A tyrosine on one strand of this DUF1934 domain-containing protein from Eubacteriales offers a binder both an aromatic face and a hydroxyl for hydrogen bonding. Around it lies a largely hydrophobic stretch of sheet, bordered by loops.

The target sequence: MTKDVIISLTGFQFMQEDGEPEPVAVVTGGQYYFKNGTHYLIYDELVEGFSGSTHNIIKFRPDRLQVHKKGLINVEMIFEEGKKTSASYMTPLGVIDMGLAATGFSLEEEENRIQFHVEYSLSVDQAYSADCRIDLEIRSKEEGNFRLDEGIEKKTEE

The starting design, a helical minibinder of 84 residues: GLEELVDLILEKKSKFKKVRKFLLKSPDEAKEVVSYFHRVNIAGPPKDPEVEGEQAVAEAHARELVKIAEKYGRMDEVKKILNQ

This is the structural model for those sequences.
């Protein structure tokens, strides 16, 4: 995996009456590194036409996911298999307490692609829980630029 | 209508909490509330080009709760809660 990556983050909620959930997705460039068994992603979400942004740090391993967002929205979500965790979502209208109960993790690693999936239950104010899924895909950005880099290296021959 | 209730929610943090707790009492409305915040946690609030900054976030949250109330026929009950 290269340092410069393309990150795809997709959220699903399973609702019986609609049949298929409408996913929400973010696709952006960012930076990746791996240290001490933990995968790290760092990226910024810029809001077009506004001066605000949201800084994201994602950390994951086979049994844990941490999503930290700071800026336009402020939340930290921690998912641990077999444990209930809480997230405090800080809003201008007050703090919203959310419960997270991770029920499944899946990690598939390839040289230039990582797929990570978390199934979990989400509750708000300790009330009704919904079944959700997060899908995270990471692709080497230089693999997308590989044809350009290959051509440059062949022509210049170091 | 919808805009009136949004404005009432934005007057006080306690009104937002009251409406949120009311909607969370019924399973169908609760699923919608939880679904909304799931989406916010992934991709942020829905964009509104006419509203910026923290106010944009507050309005997006208030508007979504009122839309859920409207979808499930709770507008009169929410209006009653907001006028207490």
């Amino acid at each position: 995996m290269t340092k410069d990556v393309i990150i795809s983050l997709t959220g699903f909620q399973f609702m019986q009456e609609d049949g298929e959930p409408e996913p929400v997705a973010v696709v952006t460039g960012g930076q990746y590194y791996f240290k001490n068994g933990t995968h790290y992603l760092i990226y910024d979400e810029l809001v077009e036409g506004f001066s605000g942004s949201t800084h994201n740090i994602i950390k994951f391993r086979p049994d844990r996911l941490q999503v930290h967002k700071k800026g336009l929205i402020n939340v930290e979500m921690i998912f641990e298999e077999g444990k209930k965790t809480s997230a405090s979502y800080m809003t201008p209208l007050g703090v919203i307490d959310m419960g997270l109960a991770a029920t499944g993790f899946s990690l598939e690693e390839e040289e230039n692609r990582i797929q990570f999936h978390v199934e979990y239950s989400l509750s708000v104010d300790q009330a009704y829980s919904a079944d959700c899924r997060i899908d995270l895909e990471i692709r080497s950005k230089e693999e997308g630029n590989f044809r350009l880099d290959e051509g440059i290296e062949k022509k210049t021959e170091e | 209508g919808l805009e009136e209730l949004v404005d009432l929610i934005l007057e006080k943090k306690s009104k937002f909490k009251k409406v949120r707790k009311f909607l969370l009492k019924s399973p169908d409305e609760a699923k919608e509330v939880v679904s909304y915040f799931h989406r916010v946690n992934i991709a942020g609030p829905p964009k509104d080009p006419e509203v910026e900054g923290e106010q944009a976030v507050a309005e997006a949250h208030a508007r979504e709760l009122v839309k859920i109330a409207e979808k499930y026929g709770r507008m009169d009950e929410v209006k009653k809660i907001l006028n207490q």

Every structure and outcome here comes from a computer model judging predicted interfaces, with nothing measured.

At the outset, the binder's third helix lies across the sheet, and its H61 hydrogen bonds to that tyrosine, the target's Y89. Each round makes one or more swaps in the parent sequence, the best design so far, and is judged against it.

What happens when E52->Q removes a charge from a binder loop?

Result: The swap is predicted to be harmless. E52 has no steady partner, and glutamine only grazes the target's E48, G49 and F50. The binder's P27 loses a contact and its S35 a backbone hydrogen bond, at no evident cost. The parent stays.

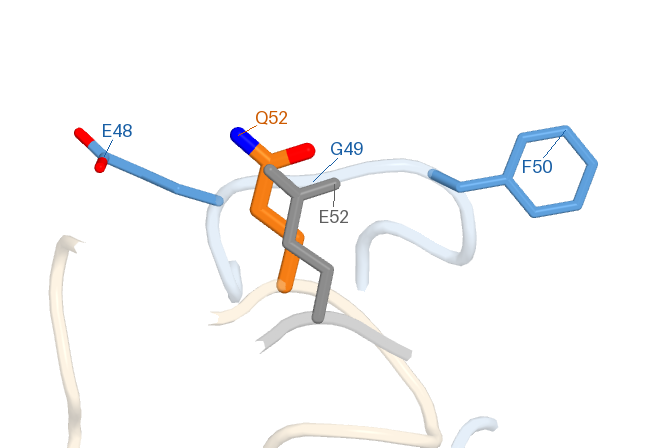
E52->Q beside the target's E48, G49 and F50, with the old side chain in gray, the new one in orange and target residues in blue. The close-ups each come from a single predicted structure, whose polar contacts are dashed; the text goes by what most predictions agree on, which may be fewer bonds.

How does the charge reversal K21->E fare on the second helix?

Result: It ranks level with the parent and is not kept. Lysine and glutamate alike only brush the target's D125, probably too loosely for the sign of the charge to matter.

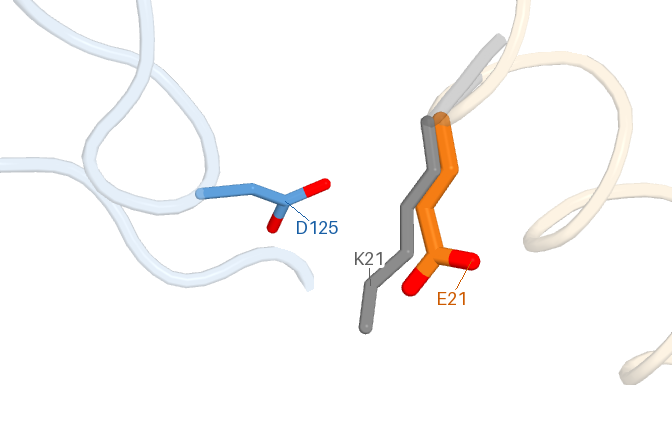
K21->E near the target's D125.

Does P27->A, at the start of the third helix, make a difference?

Result: By the score, hardly any. Proline rests against the target's Y128, while alanine scarcely reaches it, so this contact seems dispensable. P27 remains.

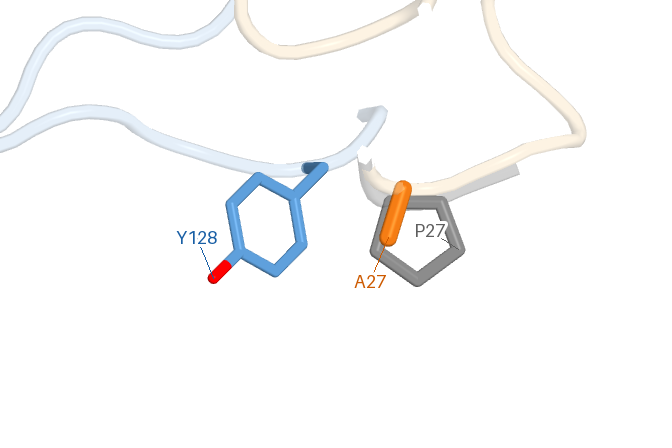
P27->A with the target's Y128.

What about L10->E, F16->W and A30->Q, one on each of the first three helices?

Result: The trio ranks lower and is dropped. Glutamate largely gives up the leucine's contact with the target's L93. Tryptophan keeps the phenylalanine's partners, L93 and I96, and adds G94, while glutamine stays against Y128. Elsewhere, the binder's H61 stops packing against Y89. Putting a charge beside greasy L93 is a plausible cause, but no swap here is tested alone.

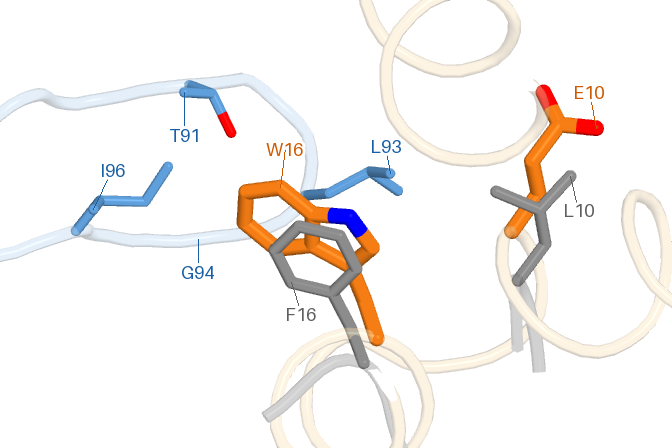
F16->W and L10->E with the target's T91, L93, G94 and I96.

What does an aromatic ring do in the loop, with E52->F?

Result: The ranking holds steady. Phenylalanine settles against the target's F50, where glutamate had no stable contact. The rings are chemically well matched, yet the pairing brings no predicted benefit, and the parent stands.

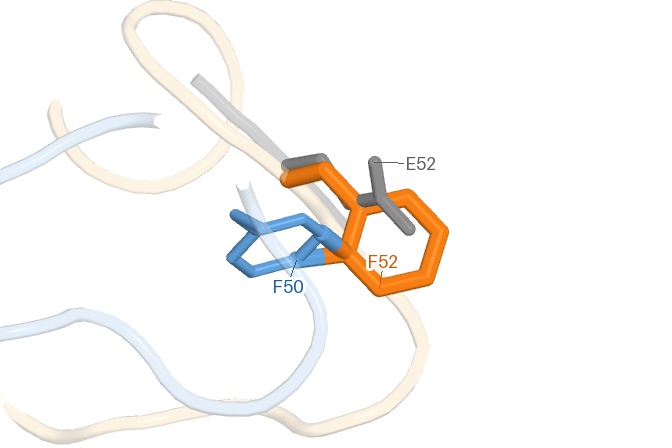
E52->F with the target's F50.

How does K13->R play out on the second helix?

Result: It is predicted to be harmless, and is not adopted. Both residues can lay a long carbon stem against the target's L93. Arginine also reaches G94, which apparently adds little.

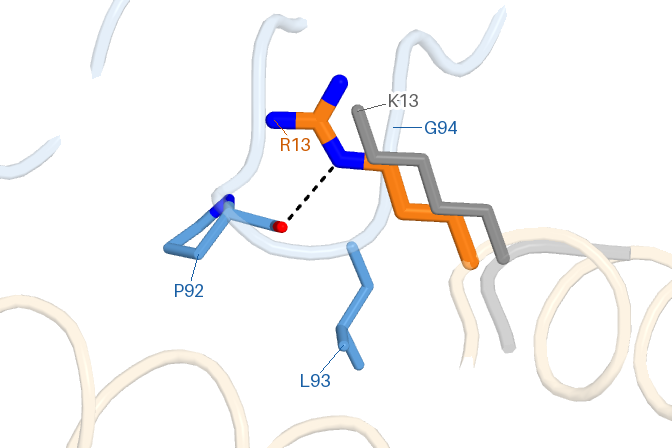
K13->R with the target's P92, L93 and G94.

What follows from A30->G on the third helix?

Result: The design is neither superior nor inferior by the score. Without alanine's methyl group, the contact with the target's Y128 nearly vanishes, again suggesting that little depends on this edge. Alanine stays.

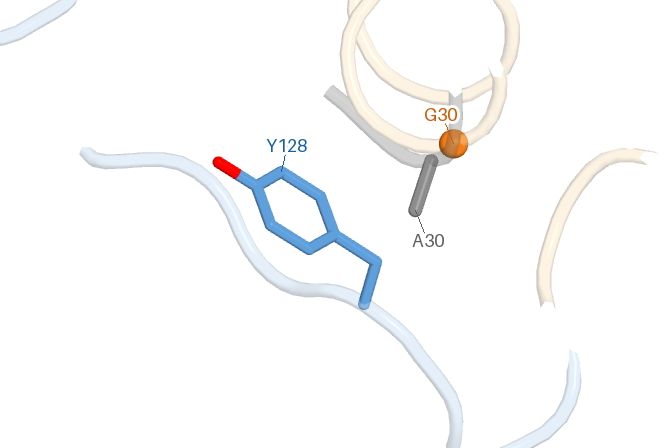
A30->G with the target's Y128.

Where do R20->E and L24->I on the second helix, plus E52->T in the loop, leave the design?

Result: It ranks far lower, and all three are discarded. Position 20 still meets the target's I96 but loses its salt bridge to D125. Leucine had nestled against V124, D125 and A127, whereas isoleucine only skims the first two. Threonine makes glancing contact with G49 and F50. Repulsion between E20 and D125, a poor fit for the branched isoleucine, or both could be responsible.

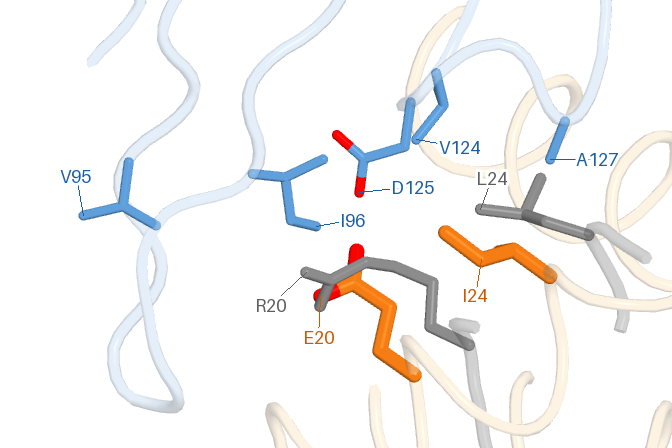
L24->I and R20->E with the target's V95, I96, V124, D125 and A127.

And R20->L on its own?

Result: This one ranks alongside the parent, which stays. Leucine keeps the contact with the target's I96 and forfeits the salt bridge to D125, while the binder's K17 gains a hydrogen bond to the backbone of V95. The bridge seems optional, so its loss alone is unlikely to explain the previous round.

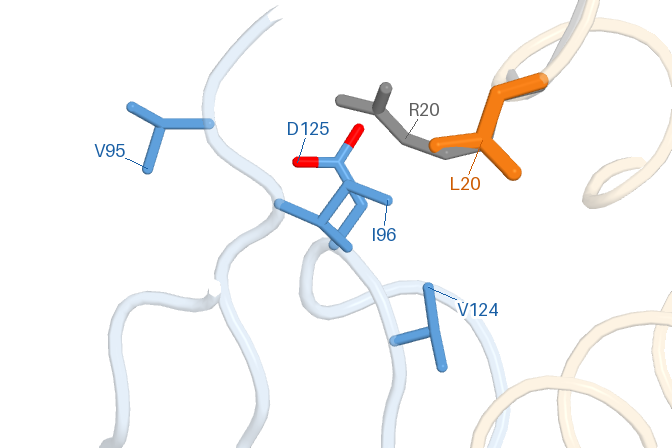
R20->L with the target's V95, I96, V124 and D125.

What comes of L10->F on the first helix?

Result: The swap is predicted to be helpful, and this becomes the parent sequence. Phenylalanine meets the target's L93, just as leucine did, and its broader face may cover that residue better. Farther off, the binder's A60 gains contact with F50, while P45 leaves I73 and H61 stops packing against T91. These mixed changes do not fully explain the gain.

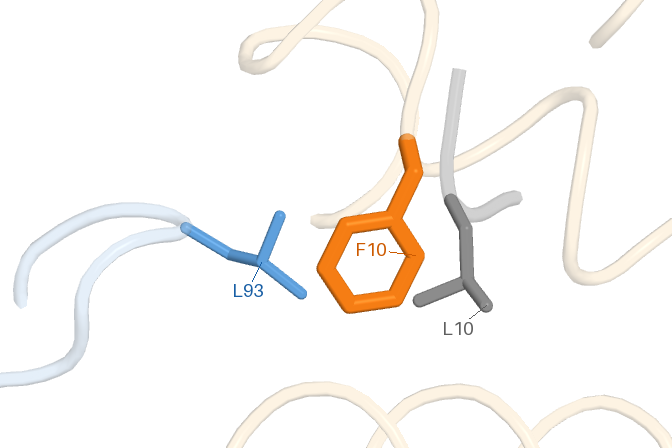
L10->F with the target's L93.

How does the design respond to N41->L on the third helix, together with the loop swaps K47->H and Q55->M?

Result: It is superior by the score, and all three are carried forward. Asparagine touched only the target's M77, but leucine reaches V75, M77, M98 and L122, a hydrophobic cluster that should suit it better than an amide. Histidine keeps lysine's contact with E48, hydrogen bonds to its backbone and also meets G49. Methionine finds P92, where glutamine had no steady partner. Leucine offers an appealing explanation, but the credit belongs to the group.

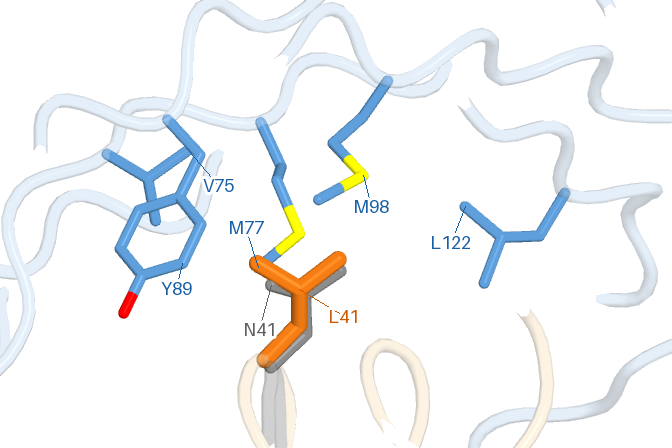
N41->L with the target's V75, M77, Y89, M98 and L122.

What does V34->D do midway along the third helix?

Result: It is predicted to be harmful, so valine stays. Valine sits against the target's L122, V124 and Y128, and aspartate trades all of that for a hydrogen bond to Q13. The bond probably cannot repay the lost packing and the cost of placing a charge near nonpolar side chains.

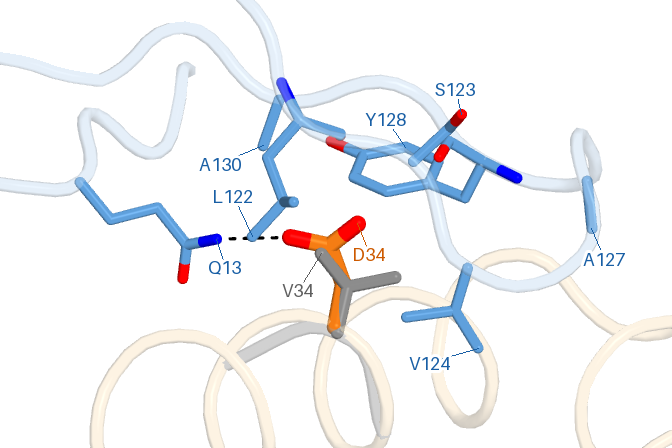
V34->D with the target's Q13, L122, V124, Y128 and their neighbours.

What about A56->T, in the loop just before the fourth helix?

Result: The design ranks higher and takes over as the parent sequence. Threonine actually touches the target's F50 less than alanine did, but its neighbours shift. The binder's E54 now meets G49 and S51, and M55 leaves P92 and forms a backbone-to-backbone hydrogen bond with G49. H47 loses its bond to E48. The benefit may come from the way threonine reshapes the loop.

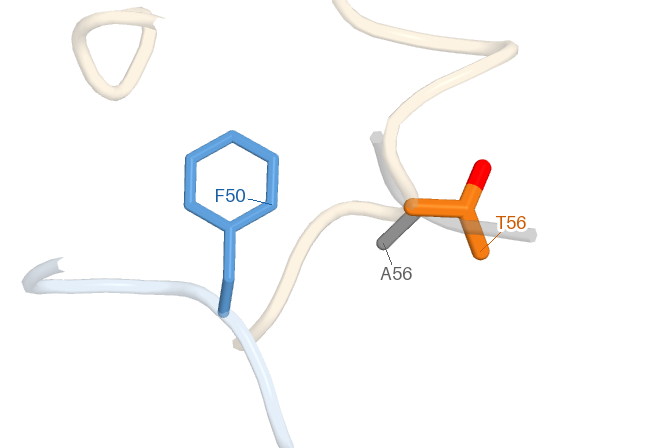
A56->T with the target's F50.

Back on the third helix, how does A30->F fare?

Result: It is inferior by the score and is set aside. Phenylalanine touches the target's Y128, as alanine does, but the binder's K31 loses that tyrosine and V34 loses L122 and V124. A bulky ring may nudge the helix off the sheet, a cost that new contacts elsewhere apparently fail to offset.

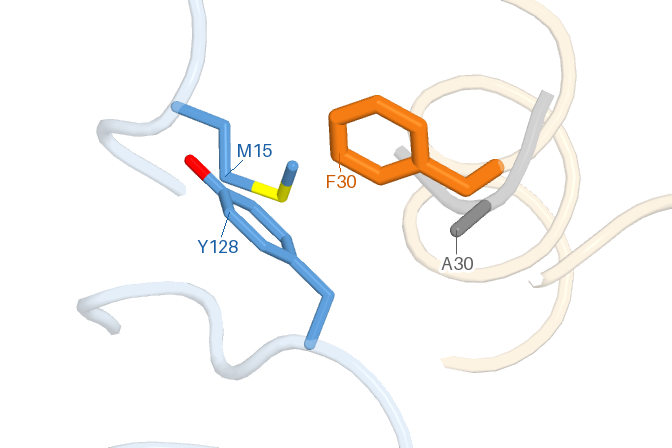
A30->F with the target's M15 and Y128.

What happens with F37->D, on the same helix?

Result: This is predicted to be very harmful, and phenylalanine is retained. Its ring lies among the target's Y89, I96, M98 and V124, while aspartate manages only a faint touch on I96. The binder's R20 also loses its salt bridge, and L24 parts from V124. A short, charged side chain likely leaves this hydrophobic hollow unfilled.

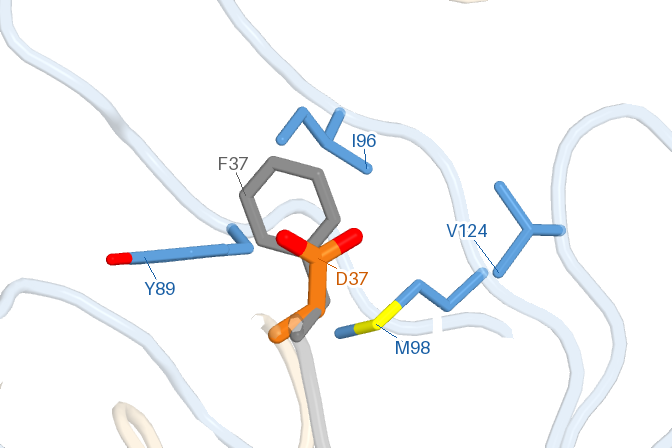
F37->D with the target's Y89, I96, M98 and V124.

And the same residue at another spot, A30->D?

Result: Here aspartate is predicted to be harmless, though alanine stays. It preserves the contact with the target's Y128, while the binder's K31 lets go of M15. Position 30 probably lies near enough to solvent to accept a small charged group.

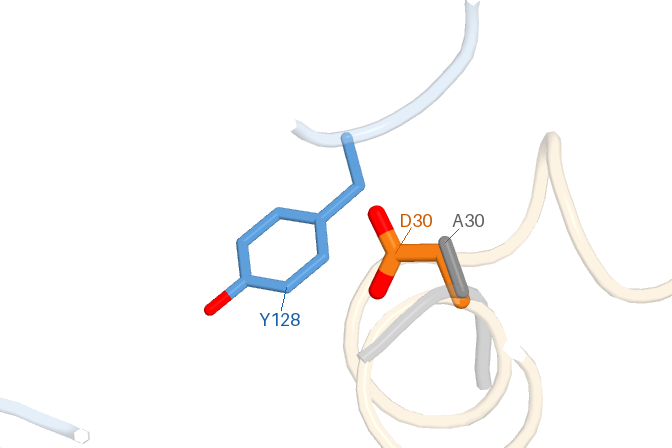
A30->D with the target's Y128.

Next door, does K31->M change anything?

Result: The ranking barely moves, and lysine remains. It touches the target's M15 and Y128, whereas methionine keeps only M15. A more hydrophobic side chain seems to earn nothing at this rim.

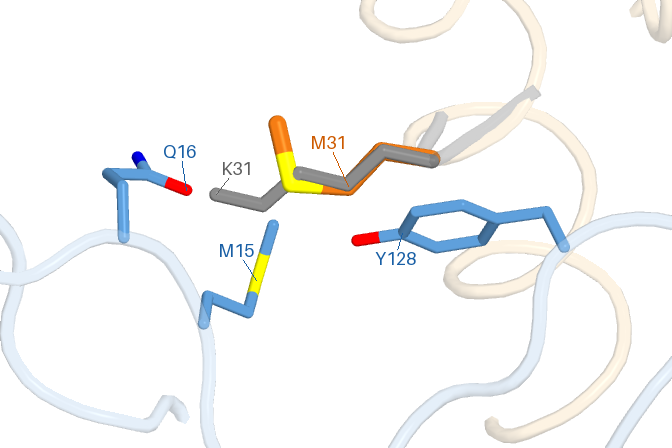
K31->M with the target's M15, Q16 and Y128.

What does P27->Y bring to the start of that helix?

Result: It ties with the parent and is not kept. Proline by now only grazes the target's Y128, and tyrosine makes fuller contact. As with alanine earlier, the change at this position hardly registers.

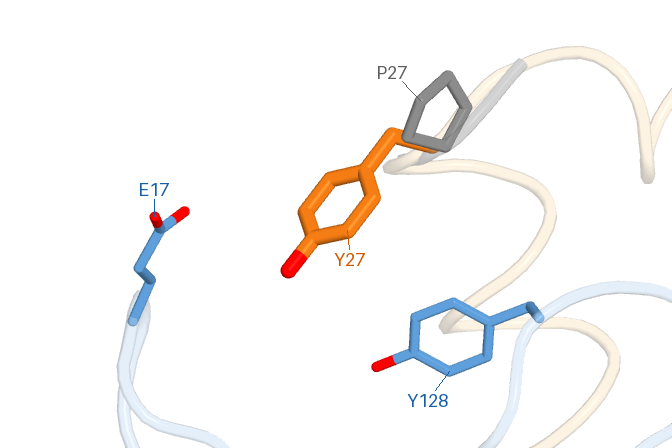
P27->Y with the target's E17 and Y128.

The best design overall carries L10->F, N41->L, K47->H, Q55->M and A56->T. It ranks far higher than the starting design, and the model is confident in its interface.

Its sequence: GLEELVDLIFEKKSKFKKVRKFLLKSPDEAKEVVSYFHRVLIAGPPHDPEVEGEMTVAEAHARELVKIAEKYGRMDEVKKILNQ

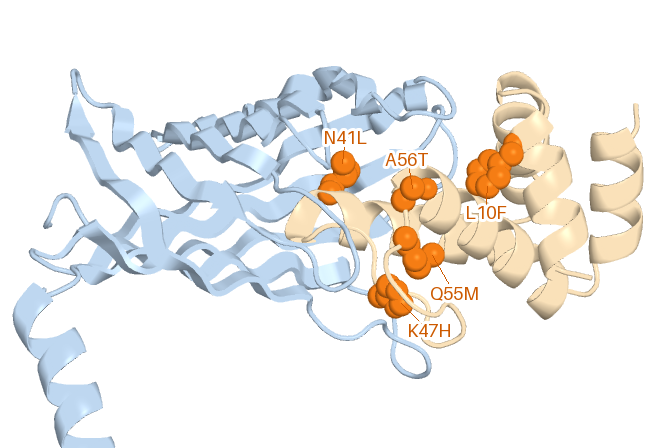
The final complex, with the target in pale blue, the binder in pale orange and side chains that differ from the start as orange spheres.

For this target, the predictions favor a helix that presents hydrophobic side chains to the sheet. The clearest cases are the binder's F37, among the target's Y89, I96, M98 and V124, and its V34, against L122, V124 and Y128. The binder's L41, introduced as part of a group, extends that surface over V75, M77 and M98. Its I42 adds packing, while H38 and H61 hydrogen bond to the target's F12 backbone and Y89, though these three were never varied.

Around that core, the model prefers phenylalanine to leucine at binder position 10, beside the target's L93. It also prefers threonine at 56, with the binder's loop lying along the target's G49, F50 and S51. Binder positions 13, 21, 27, 31 and 52 tolerate the single swaps tried, and position 20 accepts leucine in place of its salt bridge.

The predictions argue against aspartate at 34 or 37, a bulky ring at 30 and, less certainly, acids at 10 or 20 and isoleucine at 24. Extra contact at the rim is not reliably rewarded, and should not come at the expense of the hydrophobic core.